# An antibody interface with a phage tail assembly chaperone

A lone tryptophan stood out in the binding site, among leucines, isoleucines and a loop rich in acidic side chains. It belonged to the target, the phage tail assembly chaperone protein (E, or 41 or 14) from Aureimonas phyllosphaerae. The binder was an antibody Fv. All structures and binding effects described here were computed, and none was measured in an experiment.

Target sequence: MRIDFTRTLQSINGVPLALEVNEDGTVKTPATLGSVATTAVMAPRVVNGETQAASGPEALRALSLSLRIYEATEPLEITAEDVVYLKERIAEHWTLPIVVGRAWQMLEGA

Starting design: VH: QVQLVQSGAEVKKPGASVKVSCKASGYTFTGYDMHWVRQAPGQGLEWIGKIDPGNDETHFNQKFEDRATLTVDRSTSTVYMELSSLRSEDTAVYYCAKITLLEPDYWGQGTTVTVSS VL: DIQMTQSPSSLSASVGDRVTITCRTSGNKTTVIAWYQQKPGKAPKLLIYNTDELEDAVPSRFSGSGSGTDYTLTISSLQPEDFATYYCQHYGSKSITFGGGTKVEIK

A model of the two together, with the target as the first chain:
Amino acid sequence: MRIDFTRTLQSINGVPLALEVNEDGTVKTPATLGSVATTAVMAPRVVNGETQAASGPEALRALSLSLRIYEATEPLEITAEDVVYLKERIAEHWTLPIVVGRAWQMLEGA
Amino acid sequence: QVQLVQSGAEVKKPGASVKVSCKASGYTFTGYDMHWVRQAPGQGLEWIGKIDPGNDETHFNQKFEDRATLTVDRSTSTVYMELSSLRSEDTAVYYCAKITLLEPDYWGQGTTVTVSS
Amino acid sequence: DIQMTQSPSSLSASVGDRVTITCRTSGNKTTVIAWYQQKPGKAPKLLIYNTDELEDAVPSRFSGSGSGTDYTLTISSLQPEDFATYYCQHYGSKSITFGGGTKVEIK
Repeated sequence: MRIDFTRTLQSINGVPLALEVNEDGTVKTPATLGSVATTAVMAPRVVNGETQAASGPEALRALSLSLRIYEATEPLEITAEDVVYLKERIAEHWTLPIVVGRAWQMLEGA
Repeated sequence: QVQLVQSGAEVKKPGASVKVSCKASGYTFTGYDMHWVRQAPGQGLEWIGKIDPGNDETHFNQKFEDRATLTVDRSTSTVYMELSSLRSEDTAVYYCAKITLLEPDYWGQGTTVTVSS
Repeated sequence: DIQMTQSPSSLSASVGDRVTITCRTSGNKTTVIAWYQQKPGKAPKLLIYNTDELEDAVPSRFSGSGSGTDYTLTISSLQPEDFATYYCQHYGSKSITFGGGTKVEIK
């Protein structure tokens, strides 16, 4: 699948979601599919309130995928297995429906 | 499930110090700032400051800069707020809170601090 | 040093009324704000984030809007459980600021 990781996530009314703000509260960094996805796969997993260590293979997978997403300026070809992986990690890390829902839509080709 | 559990109520005399604890669970403690907010009786919310538990970096409301100290114990996932040189106007409920832009807020139950002669 | 001017400081309303609370920032550019509800003896509860997004499980009668310096929280049809104090909050990268609060009381 070819996925554009530079797409911005938007509120239900079409306003870009803010990932970072400046001290004056203006938007510094809007949330993108890429930033939301890479934040999720690089975050430690939490199970029953406890941070879990990543295995070597999982850490390598997360890093390799994150670097490809970070470097992409055009739609990136990713496998169906990687789409499933990204959807799972995004839903584990992010809890707000607007963030998870927008990211899942984009990963499903909408 | 994220929980923030604070230490119990305190009664102090003017000029003393108070130290309130906030124990966090259910999330990666070092990954998020912890904020402190107080509310005097009948008054609004007042931000005191925040600490990054990962690197101990702090930022304070200028009003509290000289009297407030924030510290962490990473081994117990606990943040401490100490306020020195207490006055009667410091009587308030003190909250710890996990406040972020694109994630849910979580607030401690509050700790009542009473400063009276 | 962003200041938040919230109005009114209090209001009385009946069940079913439309209630509007305003918050004005001291800046001159569009920012990101939040709205909180607080009931006596309880910690504040986040209602709205990113200016206009409802927090999970918040009833759809609540809405947020605004840009530039002027922001509003609207309750389209006030319910008995909505009598509370409401606060706006401004986000900065290093600090946050709360508005002075609006107490919504039953008429």

Residues are numbered sequentially along each chain, without an antibody numbering scheme. In the starting model, heavy-chain residues 101 to 104 of CDR-H3 lay across two target segments, L17 to V21 and W94 to L96. CDR-L1 and CDR-L3 met the target's acidic loop, N22 to T26, while CDR-L2 reached target S11, I12, L17, A18 and I98. Each round altered the working design, meaning the best design up to that point.

## CDR-L2 beside target L17 and A18

In round 1, with light-chain N50G, the binder's predicted affinity stayed about where it was. The asparagine had rested against target L17 and hydrogen-bonded to the backbone of target A18. Glycine, lacking a side chain, kept no steady contact, which suggested that these interactions contributed little on balance. The change was not kept.

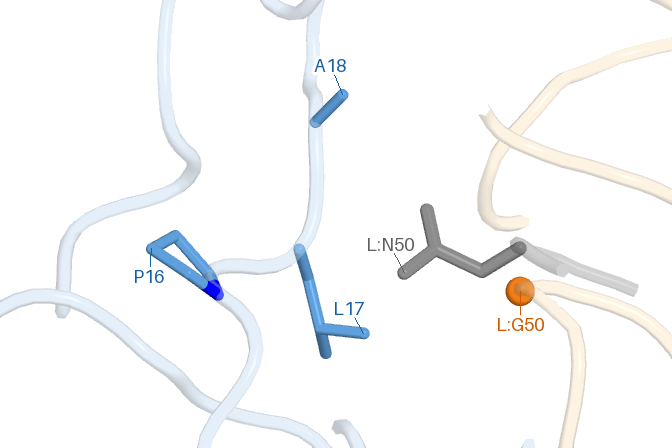
Light-chain N50G beside target P16, L17 and A18, with the old side chain in gray, the new residue in orange and target residues in blue. In every panel, a dashed line is a polar contact in that particular model; only those that persist from model to model count as bonds in the text.

In round 2, the light-chain N50Y variant's affinity was estimated to be close to that of the working design. Tyrosine retained a hydrogen bond to the target A18 backbone and lay against both L17 and A18. A ring offers more packing surface than an amide, but the extra contact brought no evident benefit, and asparagine stayed.

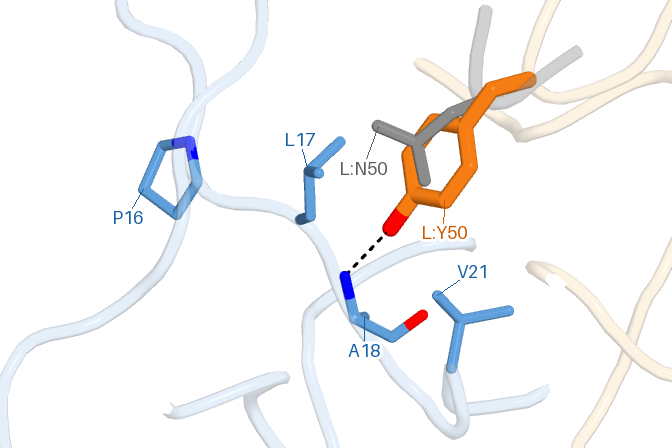
Light-chain N50Y with target P16, L17, A18 and V21.

## The light-chain loops and the heavy-chain flank

In round 3, the variant with heavy-chain G26I/P104R and light-chain G92E was predicted to engage the target far less strongly than the working design did. Heavy-chain P104 had rested on target T95 and L96, heavy-chain G26 had grazed target V46 and G49, and light-chain G92 had skirted target V21 to E23. The variant could not be placed reliably and was dropped. A new glutamate near target E23 might have been repelled, but the three changes could not be judged separately.

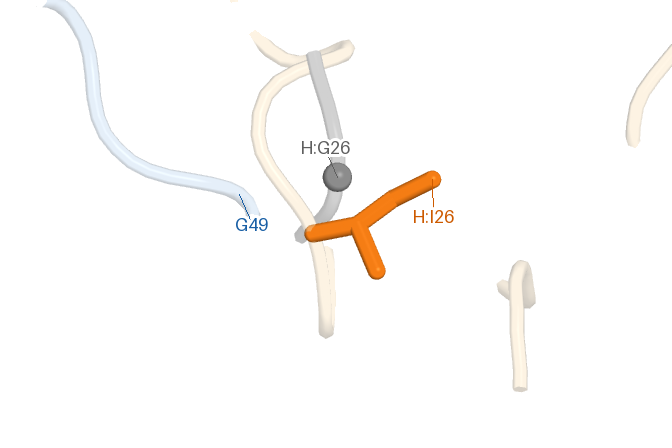
Heavy-chain G26I near target G49, with the variant laid onto the earlier design's pose.

In round 4, provided heavy-chain T28I/P104L and light-chain S93T were present, the binder's hold was expected to loosen. The isoleucine settled against target P44, and the leucine kept the contacts with target T95 and L96 while adding a hydrogen bond from its backbone to T95. Light-chain S93 had paired backbone to backbone with target N22 and bonded to both backbone and side chain of target E23. Threonine reached the target V21 backbone but lost the bonds to N22 and the E23 side chain. Its extra methyl group may have disturbed that network, although no change was isolated. None was kept.

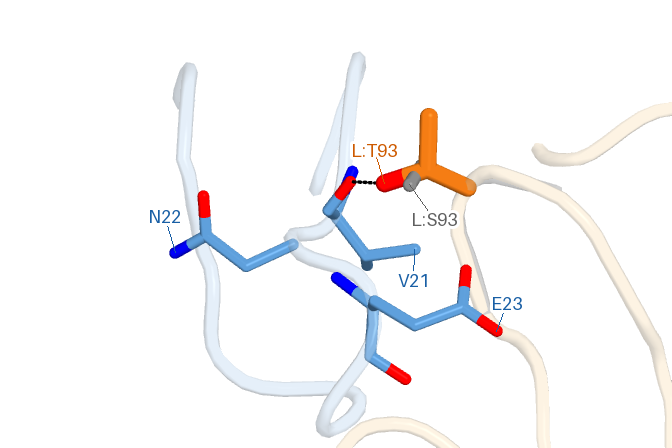
Light-chain S93T with target V21, N22 and E23.

In round 5, with light-chain S93G alone, predicted affinity fell. No dependable bound structure emerged to compare with serine's bonds to target N22 and E23. Glycine removes the hydroxyl and makes a backbone more flexible, and either effect could have weakened the grip on the acidic loop. Serine remained.

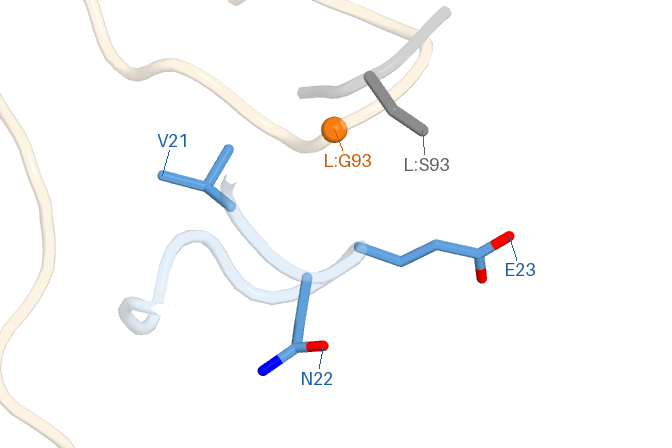
Light-chain S93G with target V21, N22 and E23.

In round 6, the light-chain N50V variant's estimated affinity was near that of the working design. Valine still touched target L17, but its hydrocarbon side chain could not bond to the A18 backbone. It was not adopted. Glycine, tyrosine and valine had now all matched asparagine, so this position appeared tolerant in both size and polarity.

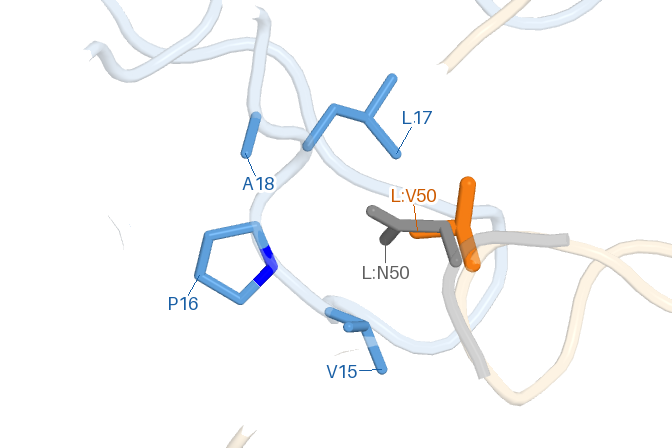
Light-chain N50V with target V15, P16, L17 and A18.

In round 7, the light-chain T31R variant was modelled as engaging the target about as strongly as the working design did. Arginine preserved threonine's contact with target G25 and added a hydrogen bond to the target D24 backbone. A positive charge might seem suited to an acidic loop, but no salt bridge appeared, and the change was set aside.

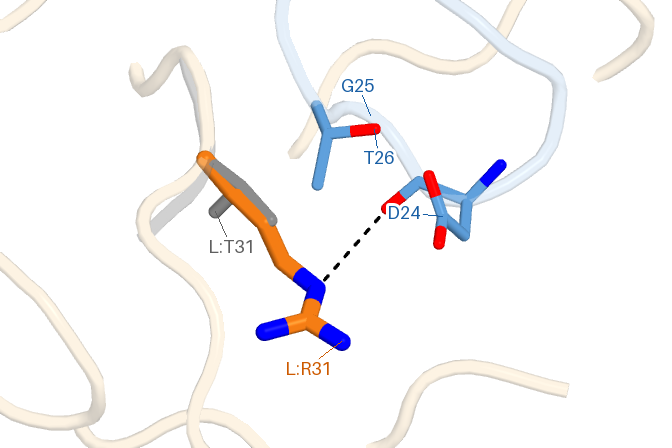
Light-chain T31R with target D24, G25 and T26.

In round 8, provided heavy-chain P104D and light-chain E53M/G92K were present, the binder's grip was expected to stay much the same. The aspartate exchanged proline's packing against target T95 and L96 for a hydrogen bond to T95. The methionine kept contact with target S11 and I98 but replaced a bond to the I12 backbone with packing. The lysine lay against target E23 and D24, where glycine had hardly reached the loop. Meanwhile, light-chain V32, H90 and S93 lost hydrogen bonds to that loop. Gains and losses may have cancelled, and the starting sequence remained the working design.

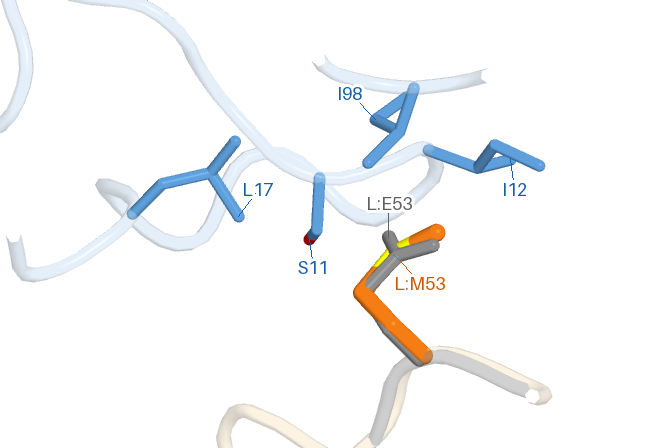
Light-chain E53M with target S11, I12, L17 and I98.

## CDR-H3 and the hydrophobic patch

In round 9, with heavy-chain L102N and light-chain K29L/G92Y, predicted affinity fell steeply. Heavy-chain L102 had nestled against target L17, A18 and L19, light-chain K29 had touched target T26, and light-chain G92 had only brushed the acidic loop. The variant had no trustworthy placement and was discarded. A polar amide is a poor partner for nonpolar side chains, making L102N a plausible cause, though the light-chain changes could also have contributed.

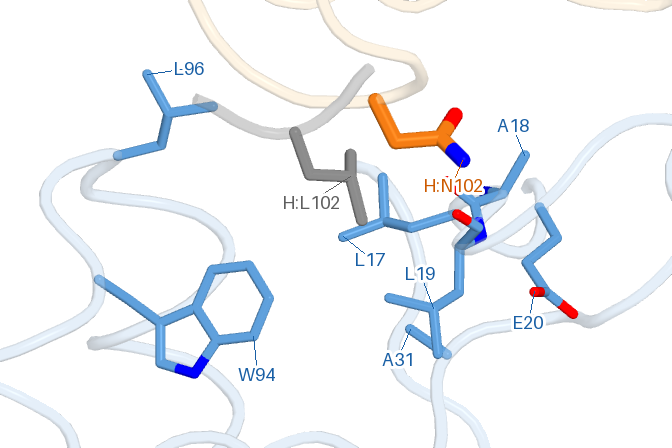
Heavy-chain L102N, laid onto the earlier design's pose, near target L17, A18, L19, W94 and L96.

In round 10, the affinity of the variant with heavy-chain L102W and light-chain V32E/Y91L was estimated to be far below that of the working design. Tryptophan added bulk where leucine had met target L17 to L19. Glutamate put a charge where light-chain V32 had touched target V21 and paired with the G25 backbone. Light-chain Y91 had made only glancing contact. Crowding or a buried charge might have been responsible, but no reliable complex was available to tell. All three changes were rejected.

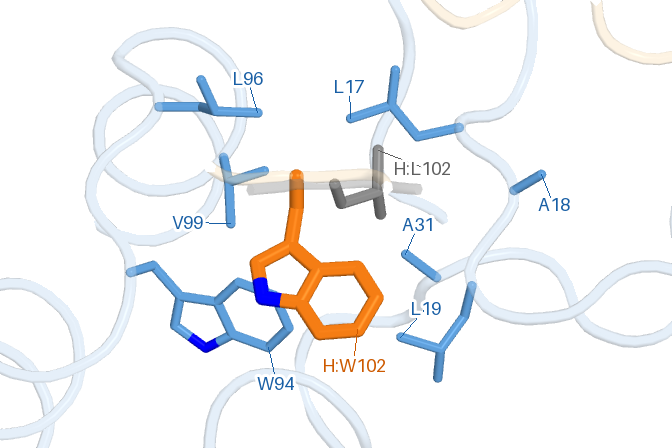
Heavy-chain L102W, laid onto the earlier design's pose, near target L17, L19, W94, L96 and V99.

In round 11, the heavy-chain L102Y variant was predicted to engage the target far less strongly than the working design did. Leucine's fit against target L17, A18 and L19 gave way to no well-defined binding arrangement. Here a change at this position alone sufficed for a large loss. The patch probably could not accommodate a long, rigid ring with a polar tip, and leucine was retained.

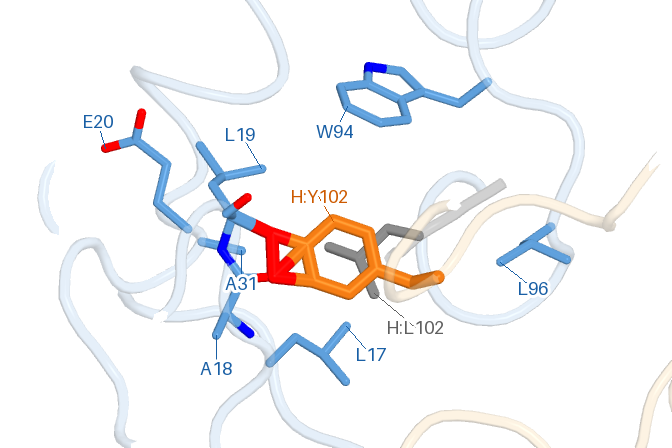
Heavy-chain L102Y with target L17, A18, L19, W94 and L96.

In round 12, provided heavy-chain P104Y was present, the binder's hold was expected to tighten. Tyrosine kept proline's contacts with target T95 and L96 and gained a hydrogen bond from its backbone to T95. Elsewhere, heavy-chain T28 closed on target P44 and light-chain S93 on target N22. Replacing proline frees a backbone NH, and a ring offers broad packing, so both may have helped. Leucine had also made a backbone bond in round 4, where the accompanying changes obscured its effect. P104Y entered the working design.

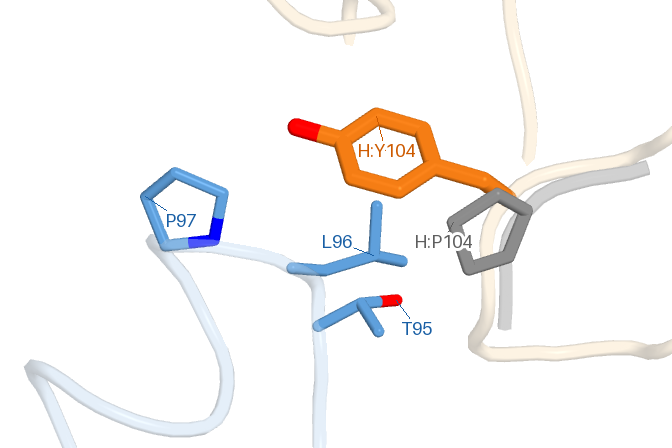
Heavy-chain P104Y with target T95, L96 and P97.

## The interface rim and the surroundings of target W94

In round 13, with light-chain T30S, computed affinity was essentially unchanged. Threonine and serine both only skimmed target G25 and T26, so the lost methyl group apparently did little at the interface. The change was not kept in this round.

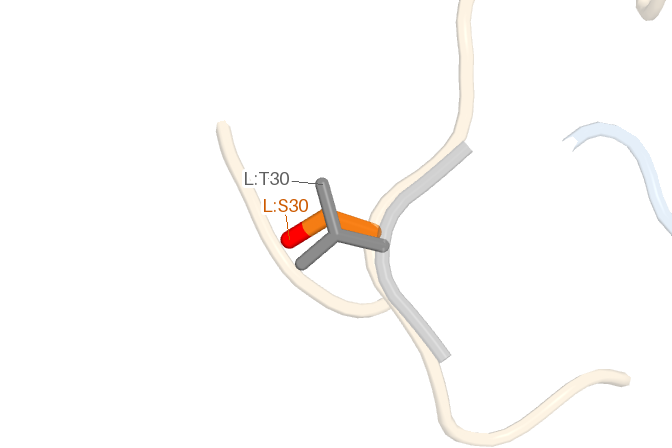
Light-chain T30S, with no target residue close enough to be drawn.

In round 14, the heavy-chain G26N variant's affinity was estimated to be similar to that of the working design. Glycine had grazed target V46 and G49, whereas asparagine made definite contact with G49. Touching a loop glycine probably buried too little surface to matter, and the working design stood.

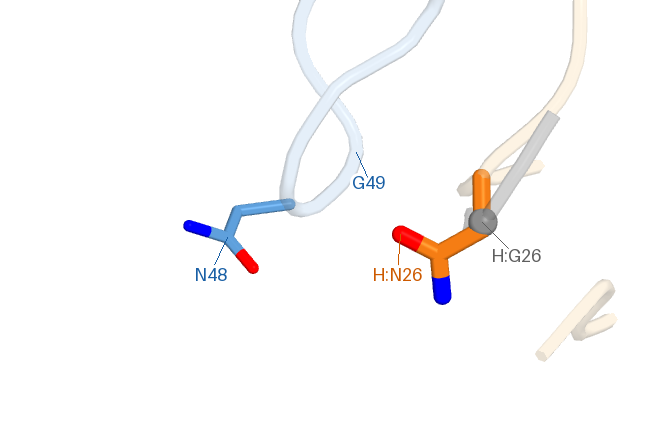
Heavy-chain G26N with target N48 and G49.

In round 15, the heavy-chain L102I variant was modelled as engaging the target less strongly than the working design did. Isoleucine kept target L19 and reached W94 but lost L17 and A18. Light-chain S95 also lost a hydrogen bond from its backbone to target E23. The two isomers share size and nonpolar character but branch at different carbons, so shape seemed to matter here. Leucine stayed.

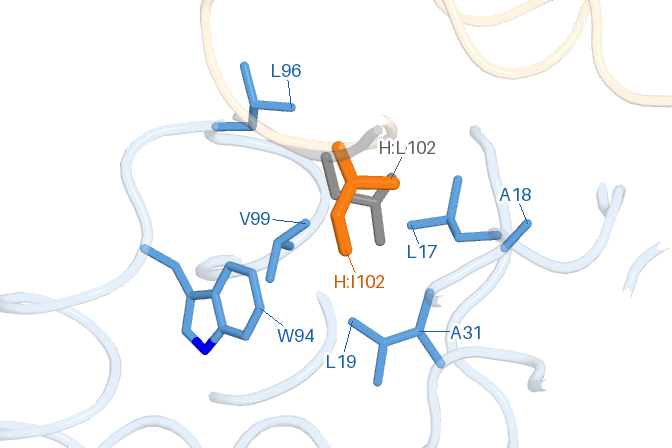
Heavy-chain L102I with target L17, A18, L19 and W94.

In round 16, provided heavy-chain T28D was present, the binder's hold was predicted to strengthen. Aspartate lay against target P44 just as threonine had, so the contacts did not explain the gain. T28D was carried forward alongside heavy-chain P104Y.

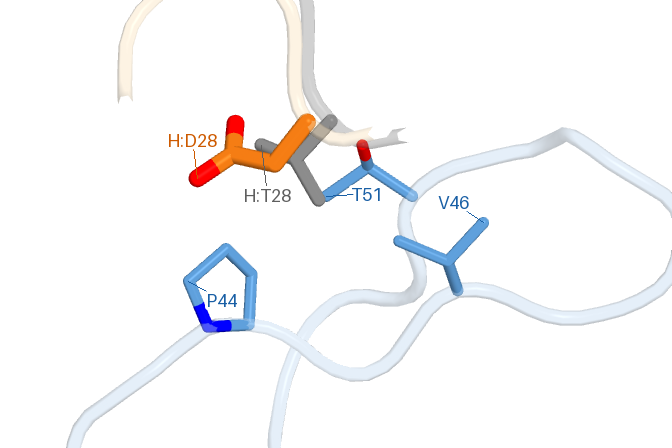
Heavy-chain T28D with target P44, V46 and T51.

In round 17, with heavy-chain E103M and light-chain T30S/T31V, predicted affinity rose. Glutamate had touched target W94, and methionine covered both W94 and H93. A flexible, uncharged thioether suits aromatic rings and avoids the cost of stripping water from a carboxylate. The valine kept threonine's contact with target G25, and the serine remained at the fringe. Light-chain H90 gained contact with target G25, while light-chain S93 lost the bond from its backbone to target E23. T30S alone had been neutral, which pointed toward E103M, T31V or the combination. All three joined the working design.

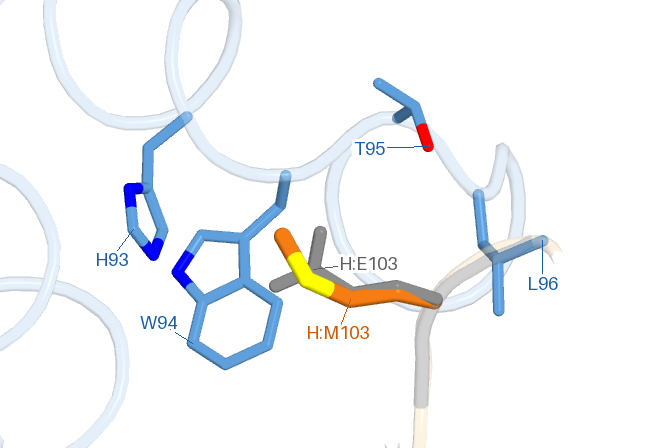
Heavy-chain E103M with target H93, W94, T95 and L96.

## The interface as a whole

The best design carried heavy-chain T28D/E103M/P104Y and light-chain T30S/T31V. It was predicted to bind far more strongly than the starting design, and its interface was modelled with confidence.

Final design: VH: QVQLVQSGAEVKKPGASVKVSCKASGYDFTGYDMHWVRQAPGQGLEWIGKIDPGNDETHFNQKFEDRATLTVDRSTSTVYMELSSLRSEDTAVYYCAKITLLMYDYWGQGTTVTVSS VL: DIQMTQSPSSLSASVGDRVTITCRTSGNKSVVIAWYQQKPGKAPKLLIYNTDELEDAVPSRFSGSGSGTDYTLTISSLQPEDFATYYCQHYGSKSITFGGGTKVEIK

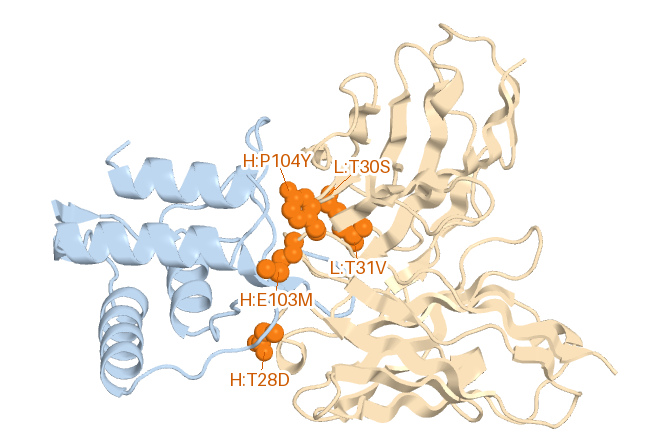
The final complex, with the target in pale blue, the binder in pale orange and side chains that differ from the start as orange spheres.

The predictions favored a closely fitted, largely nonpolar CDR-H3. Heavy-chain 102 did best as leucine, which in the final model touched target L17, A18, L19 and W94, while the unvaried heavy-chain L101 covered target E20 and V21. Tyrosine was favored over proline at heavy-chain 104, against target T95 and L96, although its backbone hydrogen bond was absent from the final model. Aspartate was favored at heavy-chain 28 for no clear structural reason. Methionine at heavy-chain 103 and valine at light-chain 31 were supported only as part of a group.

At the target's acidic loop, the predictions favored a small hydrogen-bonding serine at light-chain 93. Around it, light-chain V32 and H90 bonded to the target backbone, and light-chain K94 formed a salt bridge with target E23. Light-chain 50 accepted very different residues, and extra contacts there or at heavy-chain 26 earned no predicted gain.

The clearest things to avoid were tyrosine or isoleucine at heavy-chain 102 and glycine at light-chain 93. On the weaker evidence of combined changes, the predictions also counselled against asparagine or tryptophan at heavy-chain 102 and new negative charges beside the acidic loop.